Target, the ribonuclease P protein component from the Terrabacteria group: MKKEYRVRKHREFDRIIHAGAKVKTPHYTIYVEKAEGQPHARIGLAVSKKNGNAVTRVRIKRQVRAMVSRHFDGKPRLNLIIVIRPSFSPSQKQGNEEELAKALAQIKDTAIE

Starting nanobody, numbered sequentially along the chain: QVQLVESGGGLVQAGGSLRLSCAASGRTFSNLAMGWFRQAPGKERESVAAISWIGGRTHYADSVKGRFTISRDNSKNTVYLQMNSLKPEDTAVYYCAASRQVSSLSESYYDYWGQGTQVTVSS

In silico complex, binder last:
Amino acid sequence: MKKEYRVRKHREFDRIIHAGAKVKTPHYTIYVEKAEGQPHARIGLAVSKKNGNAVTRVRIKRQVRAMVSRHFDGKPRLNLIIVIRPSFSPSQKQGNEEELAKALAQIKDTAIE
Amino acid sequence: QVQLVESGGGLVQAGGSLRLSCAASGRTFSNLAMGWFRQAPGKERESVAAISWIGGRTHYADSVKGRFTISRDNSKNTVYLQMNSLKPEDTAVYYCAASRQVSSLSESYYDYWGQGTQVTVSS
Repeated sequence: MKKEYRVRKHREFDRIIHAGAKVKTPHYTIYVEKAEGQPHARIGLAVSKKNGNAVTRVRIKRQVRAMVSRHFDGKPRLNLIIVIRPSFSPSQKQGNEEELAKALAQIKDTAIE
Repeated sequence: QVQLVESGGGLVQAGGSLRLSCAASGRTFSNLAMGWFRQAPGKERESVAAISWIGGRTHYADSVKGRFTISRDNSKNTVYLQMNSLKPEDTAVYYCAASRQVSSLSESYYDYWGQGTQVTVSS
């Protein structure tokens, strides 16, 4: 996922998590807000320290980024934070992907004005 | 903290129309899904209509489909319920509610509620 498509600042993470609209699923909470003044989506990932050590958390982020790239085209002007809940298991690849794809589709569907 | 204030209730003859308004404050309105609920005396509160956080999806109870329209104006932080072809069975207190979910039909996902406005439909 290109750097221009990433939410990078702590303040943006905090703002979106505390005030954004959300979709909650068994293994994810996805926070979303409408983005002003940008031509495409930005996406940030948050993985709890409860999910494992630093190596495990990097592996989880890579898996989820690949799934986001397959199921979200990045065209909507939205800021998303995908919080990966402690119950997430990277071994459940197909289930993890189906669940995330459904949540992302709901976000896109409800974001049309 | 979100504050919701309903207006537009009143007495109307069967077959008539009313438009309810709900003004929201305290949180970014475009981050909230909105819903209308109603409660008749002695009955449980029920969902009437819901609109997604930006406004692209709407849902209605079967009993009001084709007669009621939910809409939102994000520039005015306001959600509306246009009620047409009113029936005595529509008599209830109508509540505006808000949720952080992108959309929801379930009362349990609505964290913010207005005080309600009375709608009375005479035969």

All structures and binding effects described here come from prediction, and none has been measured.

## Round 1: position 54

Q: The binder's I54, in CDR2, rests against A111 and E113 at the target's C-terminus. What does I54→G do?

A: The variant is a poorer predicted binder, so the starting design remains the parent. G54 forms a backbone hydrogen bond with target T110, and binder W53 reaches target K34. Here these contacts apparently do not repay the lost side-chain packing.

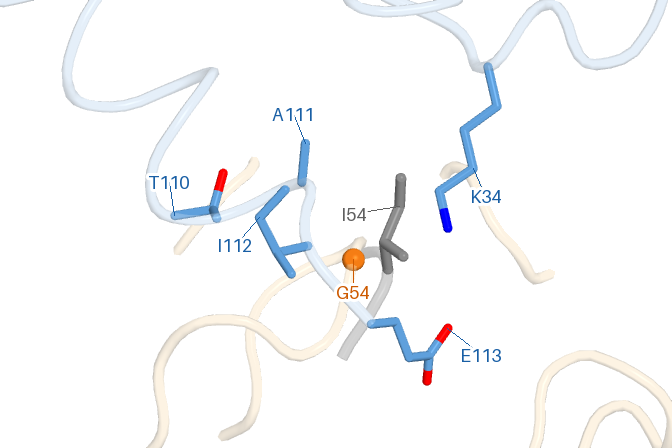
I54→G beside target K34, T110, A111 and E113, with the old side chain gray, the new one orange and target residues blue. Throughout, dashed lines are the polar contacts of just the one model drawn; the text counts only contacts that most of the models share.

## Round 2: position 57

Q: CDR2 residue R57 lies against the target's D109 and forms a salt bridge with it. How does R57→H fare?

A: It brings a large predicted loss and is dropped. H57 makes no lasting target contact, and binder S52 loses its hydrogen bond to the backbone of target T110. Histidine, shorter and mostly uncharged, probably cannot replace the ion pair.

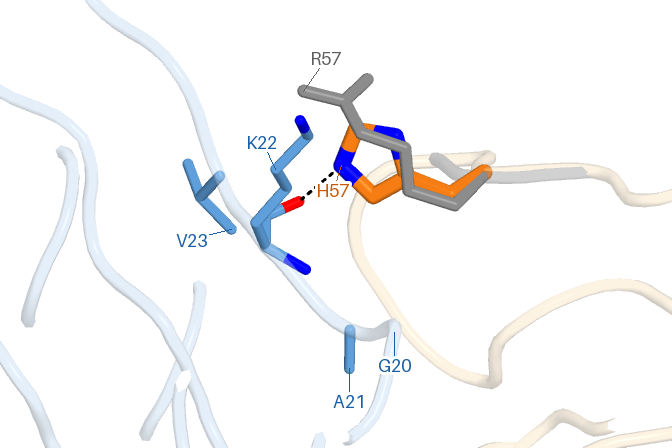
R57→H, with the parent superimposed on the variant's pose and target G20, A21, K22 and V23 drawn.

## Round 3: positions 55, 57 and 103

Q: In the binder, G55 grazes target T110 and I112, R57 pairs with target D109, and S103 in CDR3 brushes target Q106 and T110. What follows from G55→E, R57→L and S103→R together?

A: The modelled interaction gets much weaker, and the parent stays. The variant cannot be placed reliably. Leucine cannot form the salt bridge, which may contribute, but the three effects cannot be separated.

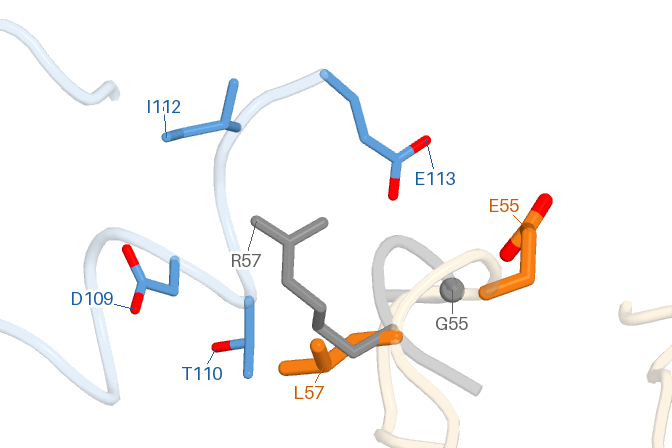
R57→L and G55→E near target D109, T110, I112 and E113.

## Round 4: position 31

Q: N31, in CDR1, hydrogen-bonds to the backbone of target A19 and sits against target G20. What is the effect of N31→Y?

A: It is predicted to destabilize the complex greatly and is not kept. No dependable binding position emerges. A small amide suits close approach to a backbone, where tyrosine's ring may be too bulky.

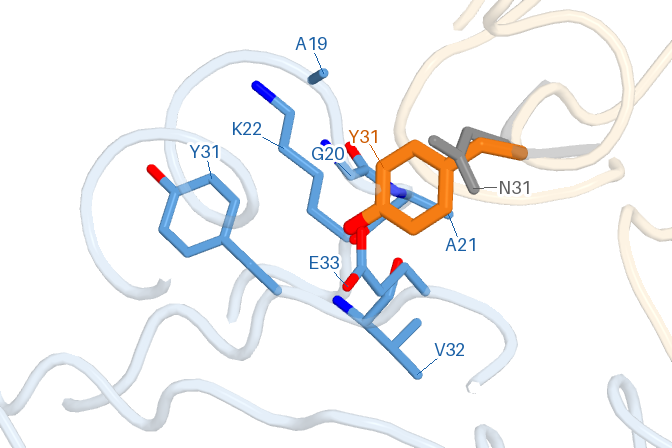
N31→Y, with the variant overlaid on the parent's pose beside target A19, G20 and A21.

## Round 5: position 100

Q: The side chain of R100, in CDR3, hydrogen-bonds to the backbone of target I17, H18 and G20. The residue also touches target A19 and K22, bonding backbone to backbone with K22 despite their like charges. How does R100→Y compare?

A: This is a far poorer predicted binder, and it is discarded. Its placement is uncertain, so no new contacts can be assigned. A rigid ring may fit badly where the flexible arginine reaches the end of a target helix.

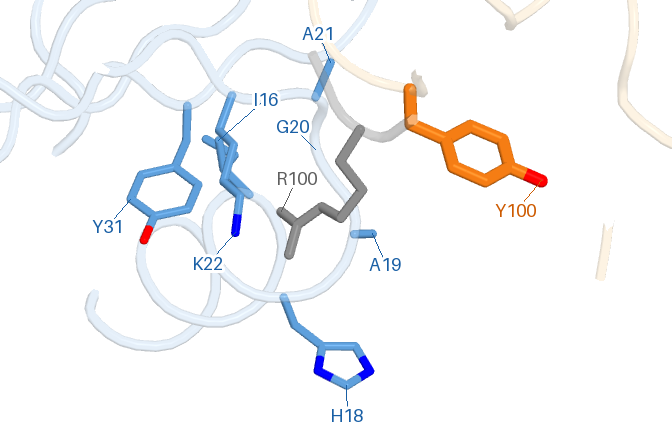
R100→Y near target H18, A19, G20 and K22.

## Round 6: position 109

Q: The binder's Y109, in CDR3, has no persistent contact with the target. What comes of Y109→E?

A: The result is a predicted gain, and this variant becomes the parent. E109 also stays clear of the target, while binder R100 stops touching target A19, so contacts do not explain the result. Added negative charge might suit a target rich in lysine and arginine.

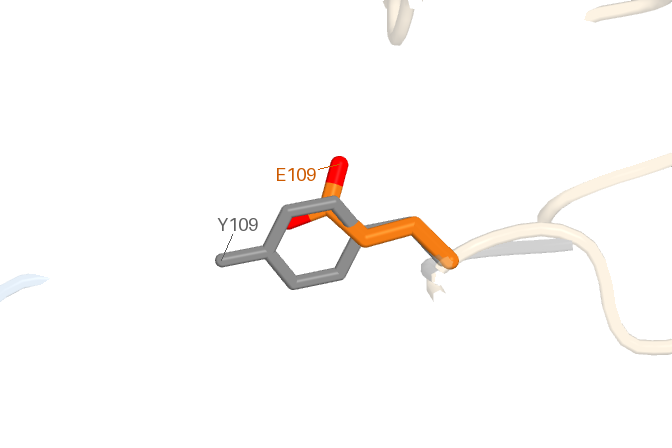
Y109→E, with no target residue near enough to draw.

## Round 7: positions 31, 53 and 57

Q: Binder N31 meets target A19, G20 and A21, and R57 meets target D109 and T110. W53, in CDR2, covers target A21, V32, E33, L78, T110 and A111 and hydrogen-bonds to T110. What happens with N31→V, W53→Q and R57→Y?

A: The combination is expected to be a much weaker binder and is set aside. It has no trustworthy pose. A hydrogen-bonding amide, a broad ring and a positive charge all disappear, so no single replacement can be blamed.

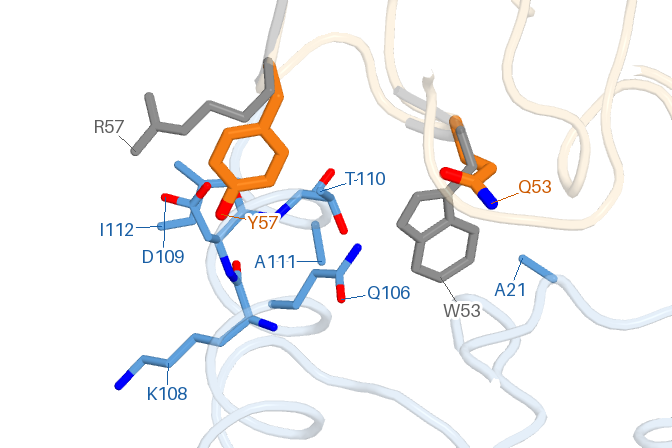
W53→Q and R57→Y, with the variant overlaid on the parent's pose near target A21, D109, T110 and A111.

## Round 8: positions 31, 52 and 100

Q: Binder N31 and R100 engage the target's stretch from I17 to K22, while S52 in CDR2 touches target T110 and hydrogen-bonds to its backbone. How do N31→R, S52→K and R100→Q fare together?

A: The predicted loss is large, leaving the parent unchanged. The model finds no convincing arrangement. Long side chains at 31 and 52 may crowd close backbone contacts, although this round isolates neither.

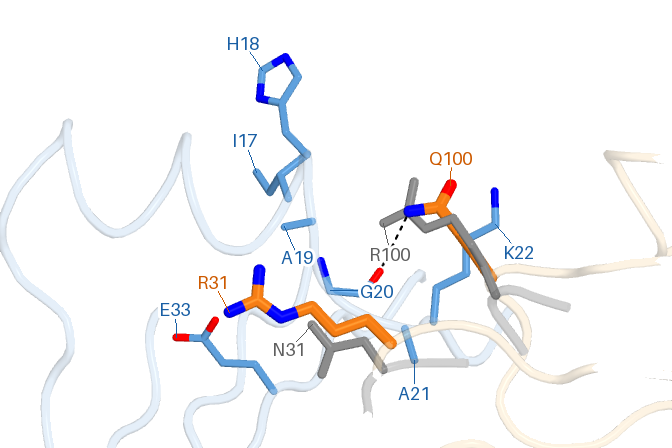
R100→Q and N31→R near target I17, H18, A19, G20 and K22.

## Round 9: position 53

Q: Binder W53 spans the target's strand residues A21, V32, E33 and L78 and helix residues T110 and A111. What does W53→L do on its own?

A: The modelled interaction becomes far weaker, and tryptophan stays. Where the variant would sit is unclear. Hydrophobicity alone seems insufficient, since leucine offers neither the indole's broad face nor its hydrogen-bond donor.

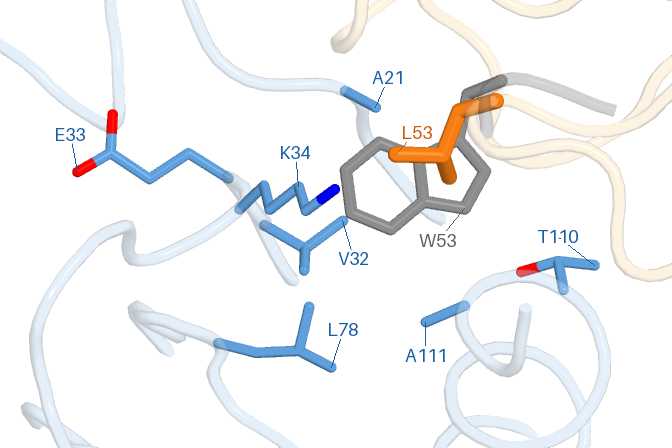
W53→L among target A21, V32, E33, L78, T110 and A111.

## Round 10: position 105

Q: L105, in the binder's CDR3, makes no sustained target contact. What follows from L105→W?

A: This is a better predicted binder and takes over as parent, retaining Y109→E. W105 has no stable target contact either, and binder R57 stops touching target T110. Any benefit is probably indirect, perhaps through the shape of CDR3.

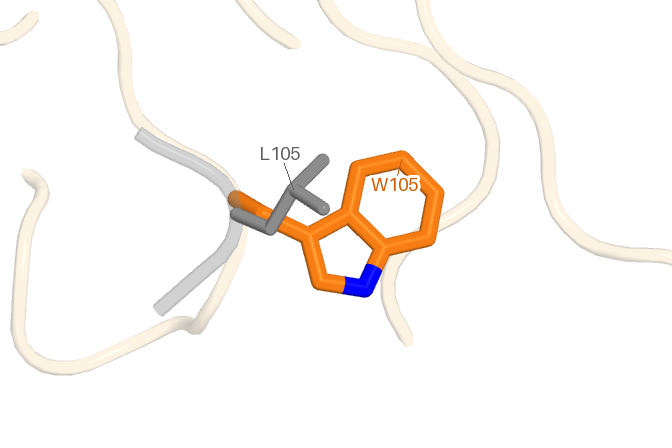
L105→W, with no target residue within drawing range.

## Round 11: position 100

Q: Binder R100 still bonds to the backbone of target I17, H18, G20 and K22 and lies against K22. What is the effect of R100→L?

A: Leucine is predicted to destabilize the complex and is not adopted. L100 keeps the backbone bond and packing with target K22, but the other hydrogen bonds vanish. The likely cost is a nonpolar side chain that offers this polar site nothing in their place.

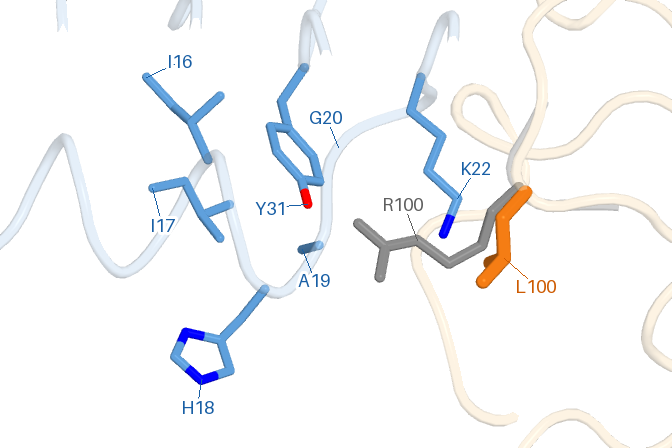
R100→L near target I17, H18, G20 and K22.

## Round 12: position 103

Q: Binder S103 only skims Q106 and T110 on the target's final helix. How does S103→D compare?

A: Predicted binding is essentially unchanged, and the parent is retained. Binder D103 and R57 both settle against target T110, while binder W53 loses touch with target L78. These shifts may cancel out.

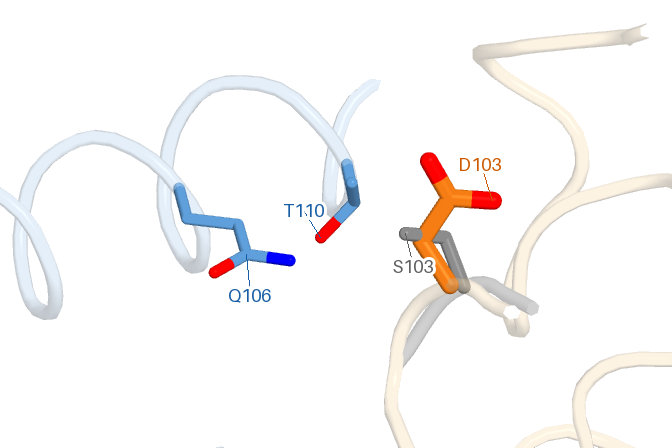
S103→D beside target Q106 and T110.

## Round 13: positions 53, 55 and 56

Q: In CDR2, W53 bridges the target's strands and T110, G55 lightly touches target I112, and G56 shares a backbone hydrogen bond with I112. What comes of W53→S, G55→N and G56→T?

A: A large predicted loss rules this variant out. The binder shifts: S53 only grazes target A21 and K34, N55 bonds to the backbone of target Q106, and T56 has no lasting contact. Binder I54 moves onto target V32 and L78, apparently a poor substitute for tryptophan, though replacing the glycines may also matter.

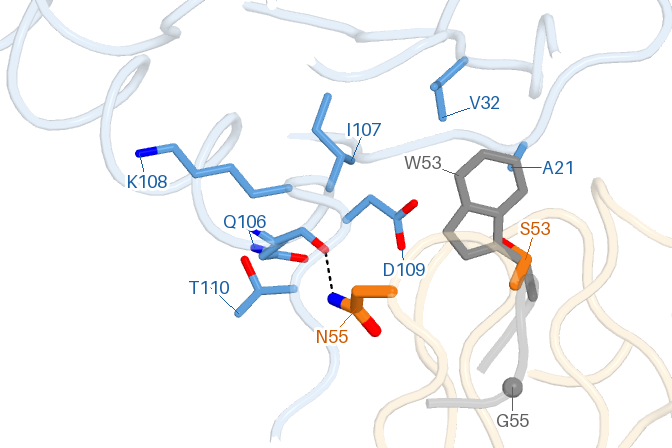
W53→S and G55→N near target A21, V32, Q106 and T110.

## Round 14: positions 52, 53 and 100

Q: Binder S52 touches target T110, W53 covers the patch beside it, and R100 bonds to target I17, H18, G20 and K22. What happens with S52→A, W53→L and R100→T?

A: The variant is expected to be a far weaker binder and is not carried forward. Its pose is unresolved. W53→L alone gives a large predicted loss in round 9 and could account for this one, so little is learned about the other two.

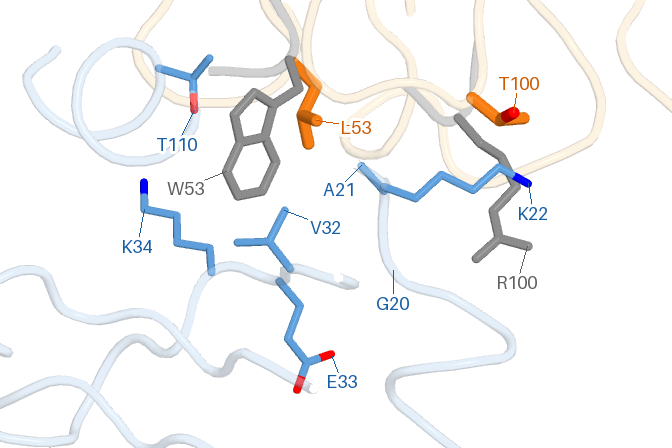
W53→L and R100→T near target A21, K22, V32 and T110.

## Round 15: positions 54, 101 and 103

Q: Binder I54 now contacts target K34, A111, I112 and E113. In CDR3, Q101 brushes target K22, and S103 brushes target Q106 and T110. How do I54→G, Q101→L and S103→D fare together?

A: The modelled interaction gets stronger, and all three enter the parent. L101 lies against target K22, and D103 and R57 against target T110. Binder S52, G54 and G56 gain hydrogen bonds to T110's backbone, while W53 loses its bond to that backbone and G56 its bond to target I112.

Leucine may suit lysine's nonpolar stem, and glycine may let CDR2 close around T110. However, on earlier parents I54→G alone is a predicted loss and S103→D is neutral, and Q101→L is never tested alone. The credit belongs to the combination.

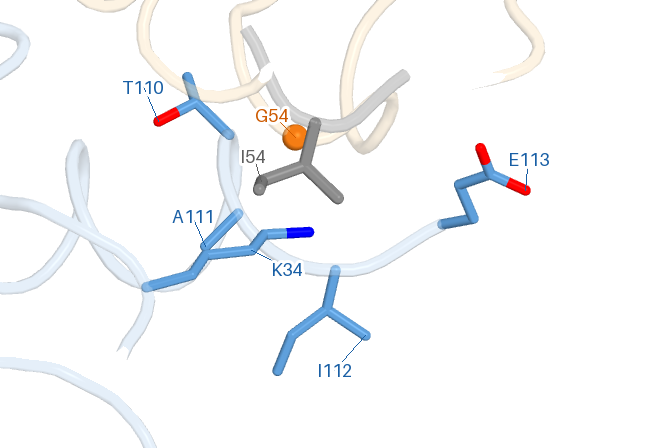
I54→G near target K34, T110, A111, I112 and E113.

## Round 16: position 100

Q: Binder R100 retains its bonds to target I17, H18 and G20, with its charge close to target K22. What does R100→T do here?

A: The modelled interaction stays about the same, so the parent keeps arginine. T100 preserves the backbone bond to target K22 and adds another hydrogen bond to it, while binder R27 in CDR1 picks up target A19 and the backbone of G20. These contacts, with relief of charge repulsion, may offset the lost bonds. Arginine is thus replaceable in this parent, perhaps because threonine is both small and polar, unlike tyrosine or leucine.

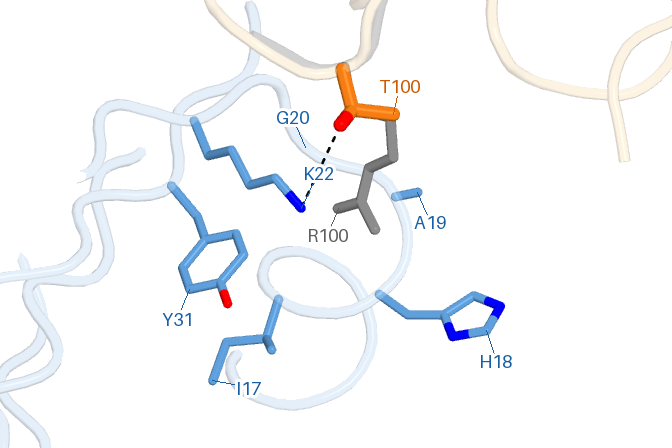
R100→T near target I17, H18, G20 and K22.

## The final design and what the target favors

The best design comes from round 15 and carries I54→G, Q101→L, S103→D, L105→W and Y109→E. It is a far better predicted binder than the starting nanobody, with a confidently modelled interface.

Final sequence: QVQLVESGGGLVQAGGSLRLSCAASGRTFSNLAMGWFRQAPGKERESVAAISWGGGRTHYADSVKGRFTISRDNSKNTVYLQMNSLKPEDTAVYYCAASRLVDSWSESEYDYWGQGTQVTVSS

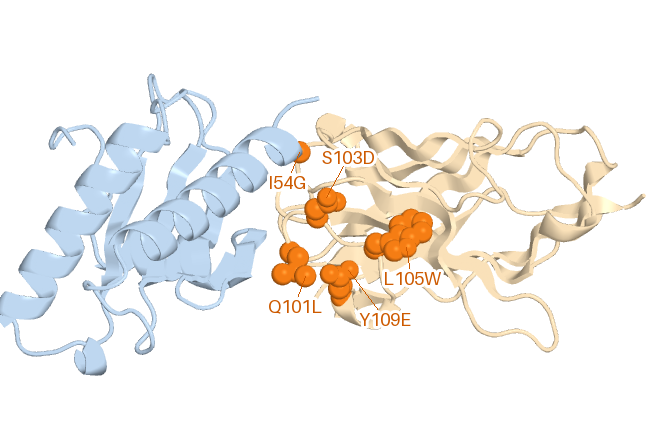
The whole final complex, with the target pale blue, the binder pale orange and side chains that differ from the start as orange spheres.

The predictions favor a binder that holds two neighboring parts of the target. At the final helix, they favor tryptophan at binder position 53, bridging to the strands, and arginine at 57, pairing with target D109. Binder S52 and glycines 54 to 56 hydrogen-bond to the backbone of target T110, although G54 is favored only in combination with L101 and D103.

Along target I17 to V23, the predictions favor hydrogen bonds to the backbone, supplied by binder R27, a compact N31 and a polar residue at 100, either arginine or threonine. Binder V102 links the two regions, bonding to the backbone of target K22 and touching T110, though neither it nor R27 is varied. Binder W105 and E109 each bring a predicted gain without steady target contact.

The predictions argue against shrinking binder W53, removing the charge at 57, placing tyrosine at 31, or placing tyrosine or leucine at 100.